# Mutating an antibody Fv against a nucleotidyl transferase domain protein

The target is a polymerase nucleotidyl transferase domain-containing protein from Betaproteobacteria.

Target sequence: MGTLDTLHSKRKEILDTAARHGARNVRVFGSVARGSDTDESDIDLLVEFEPDRSLYDLVGLQLDIESLLGRRADVVTEGSLSTYLRERVLAEAFPL

Starting Fv, numbered sequentially along each chain: VH: QVQLQQSGAELVKPGASVKLSCKASGYTSTNDWMYWVKQRPGQGLEWIGEIYLSDGYTNFNEKFKSKATLTVDKSSSTAYMQLSSLTSEDSAVYYCTRGRHFEYWGQGTLVTVSA VL: DIQMTQSPASLSVSVGETVTITCRASENVGLSVAWYQQKQGKSPQLLVYATSKLKDGVPSRFSGSGSGTQYSLKINSLQSEDFGSYYCQHTYQFPFTFGGGTKLEIK

Folding the sequences together gives this model.
Amino acid sequence: MGTLDTLHSKRKEILDTAARHGARNVRVFGSVARGSDTDESDIDLLVEFEPDRSLYDLVGLQLDIESLLGRRADVVTEGSLSTYLRERVLAEAFPL
Amino acid sequence: QVQLQQSGAELVKPGASVKLSCKASGYTSTNDWMYWVKQRPGQGLEWIGEIYLSDGYTNFNEKFKSKATLTVDKSSSTAYMQLSSLTSEDSAVYYCTRGRHFEYWGQGTLVTVSA
Amino acid sequence: DIQMTQSPASLSVSVGETVTITCRASENVGLSVAWYQQKQGKSPQLLVYATSKLKDGVPSRFSGSGSGTQYSLKINSLQSEDFGSYYCQHTYQFPFTFGGGTKLEIK
Repeated sequence: MGTLDTLHSKRKEILDTAARHGARNVRVFGSVARGSDTDESDIDLLVEFEPDRSLYDLVGLQLDIESLLGRRADVVTEGSLSTYLRERVLAEAFPL
Repeated sequence: QVQLQQSGAELVKPGASVKLSCKASGYTSTNDWMYWVKQRPGQGLEWIGEIYLSDGYTNFNEKFKSKATLTVDKSSSTAYMQLSSLTSEDSAVYYCTRGRHFEYWGQGTLVTVSA
Repeated sequence: DIQMTQSPASLSVSVGETVTITCRASENVGLSVAWYQQKQGKSPQLLVYATSKLKDGVPSRFSGSGSGTQYSLKINSLQSEDFGSYYCQHTYQFPFTFGGGTKLEIK
């Protein structure tokens, strides 16, 4: 079972977890989005937070996703990406 | 490098169902999506939905959720779309397309619903 | 649903002219915008994805730009093979929606 298959099996839980932290529009990027991931790859998620959410919500979401999936995850926003990485990430990202 | 061959034109009666096929050849990784798009004569394009080829997971435009059923047969590299309870509103060309940026398109299948 | 409002609906121009087609999203679409060309009787063909990235093999006279809710496709030095219909699309969130199209005709 591939990484994206695993994400599909837990999609509801992932989206519910994001919503609890005020995050929406959960998208996958990185090696999972490119189809080049391994069992040791991080799971890279791009999200949008509601206004007035803080770094605590970002960190909390990342930890909750890691607990849910049993794998390392990176949760980012468009604003947290360097200009160099932003175009690459946005070009490959797709909604979960 | 991927080529998509769609099934032939369909002439069907209202109330019937039709099952369209889209066979992929060339590079055929299952770590990819197949998308379906509707185009009515003189009108624009509508995204119907998508299916992940590895696990059959689907996402739908809510407008089509009760109309279309998507399946995949990995052994033959063929995706299917069944359209049910056909009406004249379903008369259209239906495209399959593949690639995360809709890079590859089939030639389209014309469905005509006529009494 | 995010709507993509495309303008103009049609345009009559001469070979060698520069054309700009615009697409306005009803809300921010995060650069997840693609552009397609469809010639009469043919399937759509991808030109641009992620707002500004050209698909391999697409001539450099095509370019995309934009951000937020405003996006454009520009065709420099129009060639005779460029006539047809053009569509924008967002893939930011479900459902993915297309603009209404722009028919580009020879003057």

All structures and binding outcomes here are computed predictions, and none comes from an experiment.

## Trial 1: heavy D to S at position 55

What happens when heavy D55, in CDR-H2, becomes a small, neutral serine?

Prediction: Binding is greatly reduced. The aspartate hydrogen-bonds to target H8 and rests against target D5, despite their shared negative charge. Serine removes that repulsion, but the variant cannot be placed reliably on the target, so the cause is unclear. The starting design remains the parent.

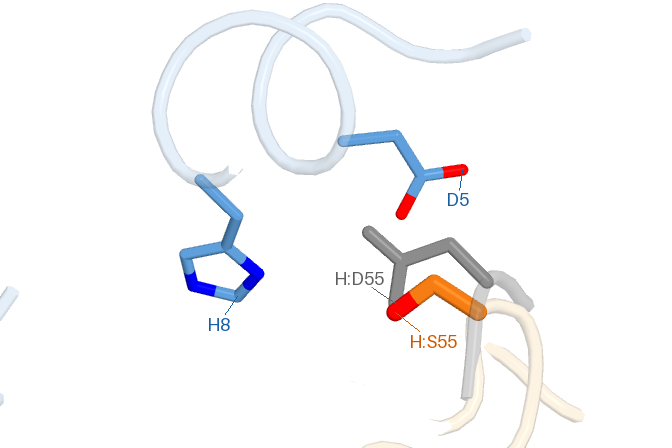
Heavy D to S at position 55, with the old side chain gray, the new one orange, and target D5 and H8 blue. Dashes in these pictures mark polar contacts in a single prediction; the discussion ignores those that don't recur across predictions.

## Trial 2: light Y to R at position 92

How does arginine fare in place of light Y92, in CDR-L3?

Prediction: Binding is sharply reduced, and the mutation is dropped. The tyrosine lies against target N25, R27 and E48, hydrogen-bonding to N25 and E48. No trustworthy complex emerges with arginine, which plausibly cannot reproduce the ring's fit.

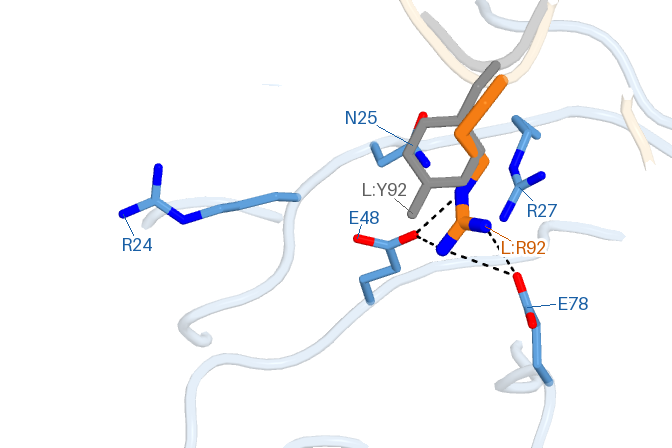
Light Y to R at position 92, with target N25, R27, E48 and E78.

## Trial 3: heavy D to H at position 55

What does histidine do in place of heavy D55?

Prediction: Binding is greatly reduced, so aspartate stays. Histidine replaces the carboxylate that hydrogen-bonds to target H8 with a ring. The resulting binding mode is too uncertain for contacts to explain the loss.

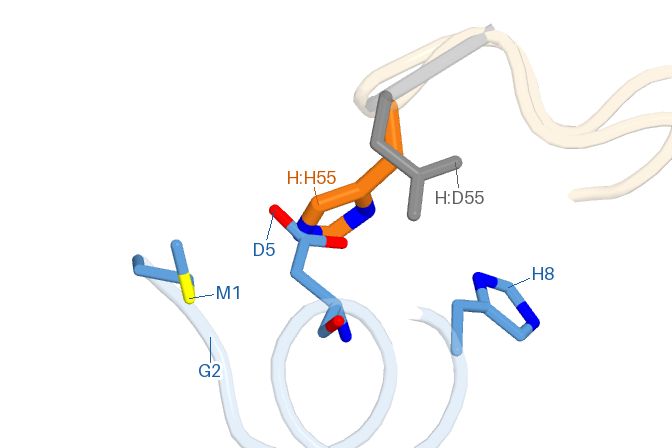
Heavy D to H at position 55, overlaid on the parent's pose, with target D5 and H8.

## Trial 4: heavy Y to F at position 57

What follows when heavy Y57, in CDR-H2, loses its hydroxyl?

Prediction: Binding is improved, and this variant becomes the parent. Phenylalanine keeps the tyrosine's packing against target H8 and R11 but gives up its hydrogen bond to R11. Heavy N59 now bonds to that arginine, while heavy R100 loses packing against target A33. The asparagine may be a better-placed partner for target R11 than the hydroxyl.

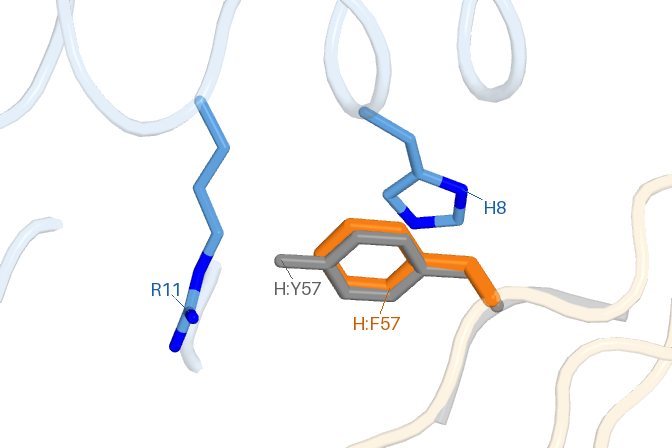
Heavy Y to F at position 57, with target H8 and R11.

## Trial 5: light G to T at position 30

What is the effect of threonine at light G30, in CDR-L1?

Prediction: Binding is reduced, and glycine is kept. Glycine only grazes target E78 and L90, whereas threonine hydrogen-bonds to target R27 and packs against L90. These added contacts do not explain the loss. One possibility is that a branched side chain strains a loop shape that glycine adopts easily.

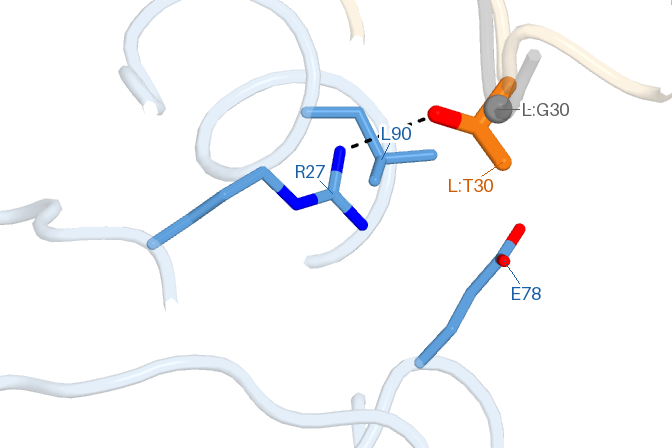
Light G to T at position 30, with target R27, E78 and L90.

## Trial 6: light T to N at position 91

How does asparagine compare with light T91, in CDR-L3?

Prediction: Binding is essentially unchanged, and the parent keeps threonine. Both residues make only glancing contact with target P95, so this polar exchange probably has little to gain or lose.

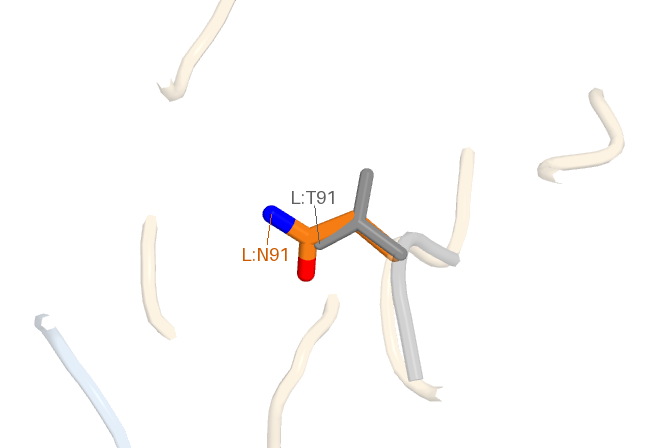
Light T to N at position 91, with no target residue near enough to draw.

## Trial 7: light Y to I at position 92

What happens with hydrophobic isoleucine at light Y92?

Prediction: Binding is much reduced, and tyrosine stays. Isoleucine has neither a flat ring to lay against target R27 nor a hydroxyl for target N25 and E48. Those losses are a likely cause, although there is no dependable structure to inspect.

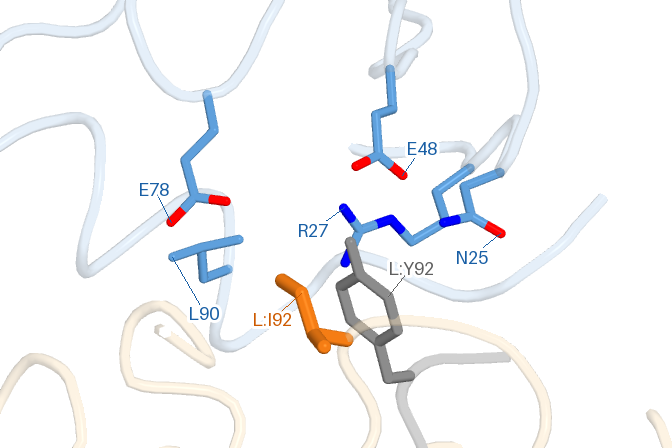
Light Y to I at position 92, with target N25, R27 and E48.

## Trial 8: light Y to R at position 92

How does arginine fare at light Y92 now that the parent carries heavy F57?

Prediction: Binding is again greatly reduced, and the parent stands. This time arginine is modelled forming salt bridges with target E48 and E78. However, it loses the tyrosine's contacts with target N25 and presses a positive charge against target R27. These costs appear to outweigh the salt bridges.

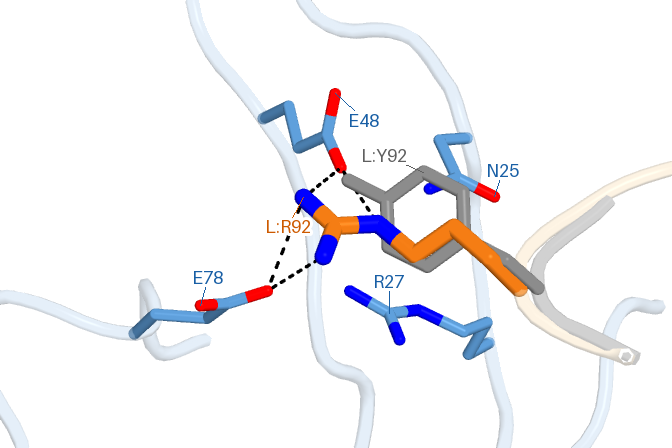
Light Y to R at position 92, with target N25, R27, E48 and E78.

## Trial 9: heavy Y to K at position 52

What does lysine do in place of heavy Y52, in CDR-H2?

Prediction: Binding is strongly reduced, and lysine is discarded. The tyrosine sits against target L4 and H8, both helical residues. The variant has no reliable placement, but a flexible, charged chain is probably a poor substitute for a ring on this surface.

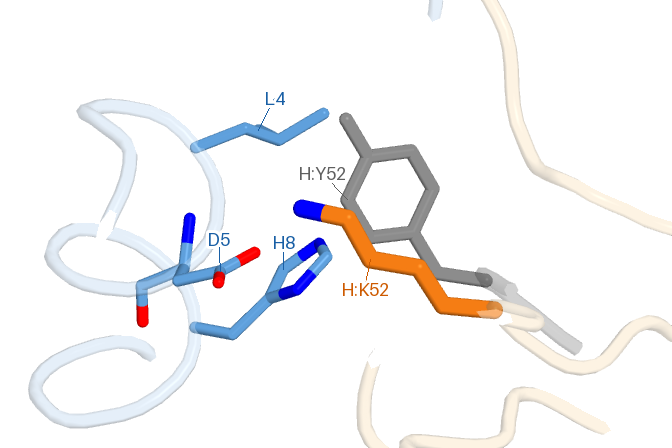
Heavy Y to K at position 52, overlaid on the parent's pose, with target L4, D5 and H8.

## Trial 10: heavy W to Q at position 33

What follows when heavy W33, in CDR-H1, becomes glutamine?

Prediction: Binding is greatly improved, and heavy Q33 joins F57 in the parent. Tryptophan packs against target H8, while glutamine merely brushes target F94. Relative to the previous parent, heavy R100 gains packing against target F94, and heavy S54 loses its hydrogen bond to target D5. These contacts do not readily explain so large a gain. Removing the bulky ring may let neighbouring residues settle more comfortably.

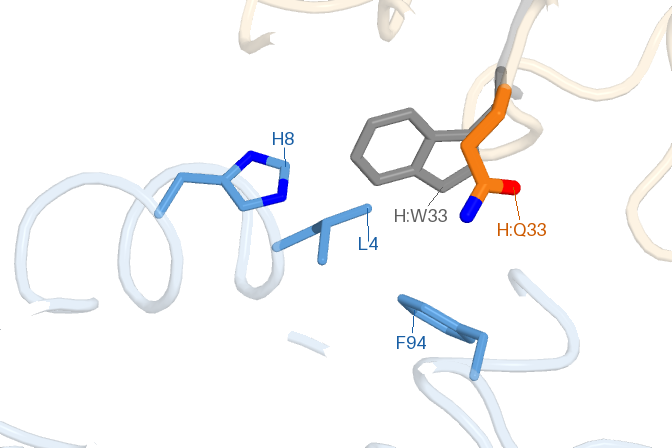
Heavy W to Q at position 33, with target L4, H8 and F94.

## Trial 11: heavy Y to F at position 52

What is the effect of removing the hydroxyl from heavy Y52?

Prediction: Binding is reduced, so tyrosine is retained. Phenylalanine still packs against target L4 and H8 and also reaches target F94, leaving the loss unexplained by contacts. The hydroxyl may suit the partly polar surroundings, even without a hydrogen bond to the target.

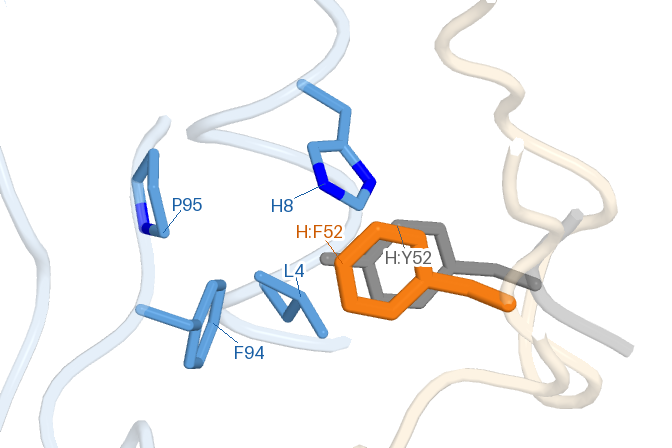
Heavy Y to F at position 52, with target L4, H8, F94 and P95.

## Trial 12: heavy F to S at position 57

How does serine compare with the ring of heavy F57?

Prediction: Binding is about unchanged, and phenylalanine stays. Serine keeps contact with target H8 and trades packing against target R11 for a hydrogen bond. The heavy T58 backbone also bonds to that arginine, while heavy N59 switches from it to the target L96 backbone. Light Y92 loses its contacts with target N25. Gains and losses seem to cancel, suggesting that this parent does not need a ring here.

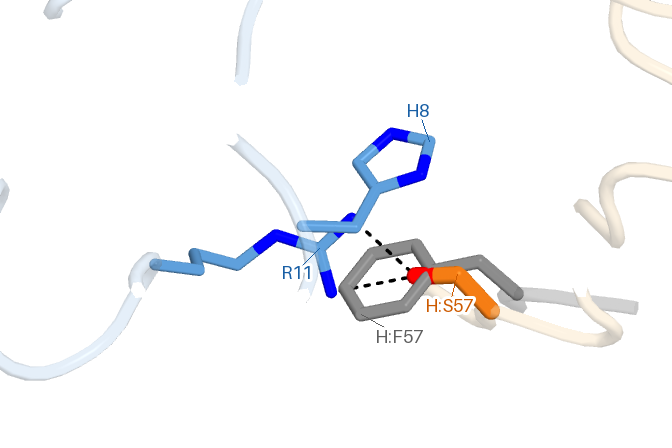
Heavy F to S at position 57, with target H8 and R11.

## Trial 13: heavy R to Q at position 100

What happens when heavy R100, in CDR-H3, becomes glutamine?

Prediction: Binding is severely reduced, and arginine is kept. Arginine hydrogen-bonds to the target A33 backbone and lies against target A33 and F94. The shorter, neutral glutamine may fail to span these residues, though its complex is too uncertain to confirm this.

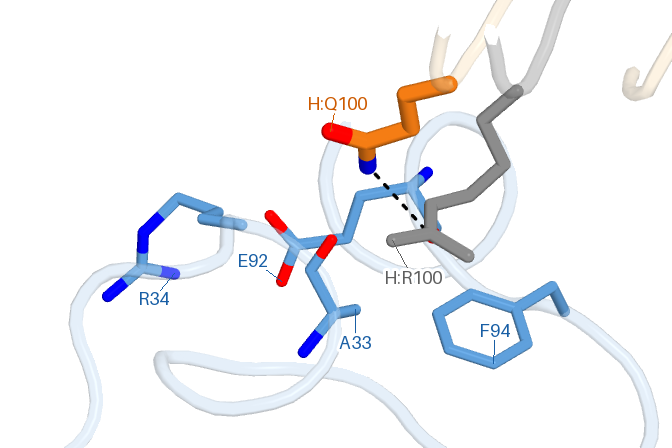
Heavy R to Q at position 100, with target A33, R34, E92 and F94.

## Trial 14: heavy D to L at position 55

How does leucine fare in place of heavy D55?

Prediction: Binding is effectively unchanged, and the parent retains aspartate. Leucine loses the hydrogen bond to target H8 but packs against target D5 without repulsion, and heavy S54 regains its bond to D5. A negative charge therefore seems dispensable here. Serine and histidine belong to trials on a different parent, so leucine's milder outcome could reflect either its shape or that background.

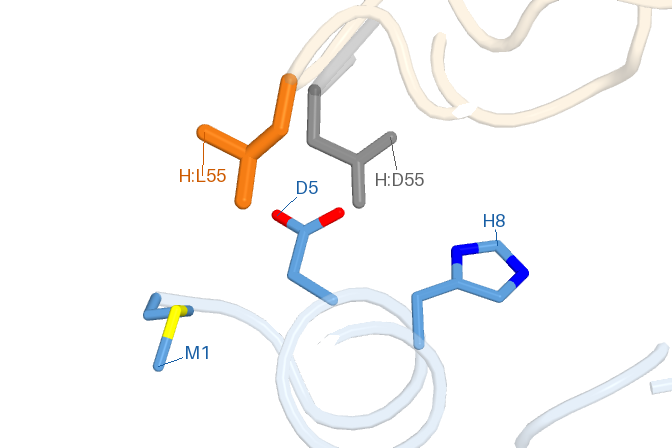
Heavy D to L at position 55, with target M1, D5 and H8.

## Trial 15: heavy Y to T at position 52

What does threonine, a smaller hydroxyl-bearing residue, do at heavy Y52?

Prediction: Binding is greatly reduced, and the mutation is set aside. Threonine hydrogen-bonds to target R11 but gives up the packing against target L4 and H8. The Fv shifts, with heavy D55 losing target D5 and H8 and light L31 gaining contact with target E87. The tyrosine ring probably helps hold CDR-H2 in place.

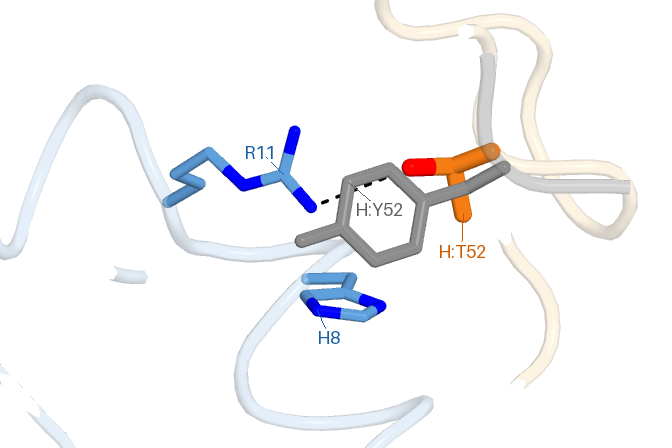
Heavy Y to T at position 52, with the parent overlaid on the new pose, beside target H8 and R11.

## The final design

The best design carries heavy Y to F at position 57 and heavy W to Q at position 33. Its predicted binding is greatly improved over the start, and its interface is modelled with confidence.

Final Fv: VH: QVQLQQSGAELVKPGASVKLSCKASGYTSTNDQMYWVKQRPGQGLEWIGEIYLSDGFTNFNEKFKSKATLTVDKSSSTAYMQLSSLTSEDSAVYYCTRGRHFEYWGQGTLVTVSA VL: DIQMTQSPASLSVSVGETVTITCRASENVGLSVAWYQQKQGKSPQLLVYATSKLKDGVPSRFSGSGSGTQYSLKINSLQSEDFGSYYCQHTYQFPFTFGGGTKLEIK

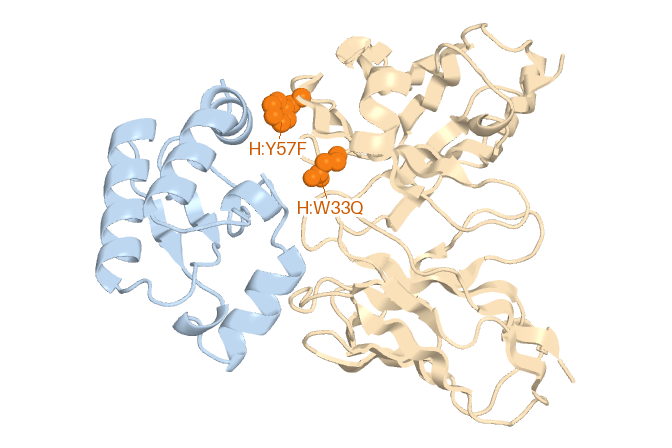
The final complex, with the target pale blue, the binder pale orange, and heavy Q33 and F57 as orange spheres.

## What this target wants from a binder

The predictions favor three anchors: heavy Y52 against target L4 and H8, heavy R100 against target A33 and F94, and light Y92 across target N25, R27 and E48. Every replacement tried at these positions reduces predicted binding.

Around them, glutamine is strongly favored over tryptophan at heavy position 33. At heavy position 57, phenylalanine is preferred to tyrosine, and serine does about as well as phenylalanine. Heavy position 55 accepts aspartate or leucine in the final design, and light position 91 tolerates threonine or asparagine.

Other modelled contacts remain untested, including light F94 and F96 on target P95, light L31 on target L90, and heavy H101 at the target A91 backbone.

The predictions argue against threonine at light position 30 and, at least in the starting design, serine or histidine at heavy position 55. They also discourage trading either anchoring tyrosine for a new salt bridge or hydrogen bond, since keeping its fit appears to matter more.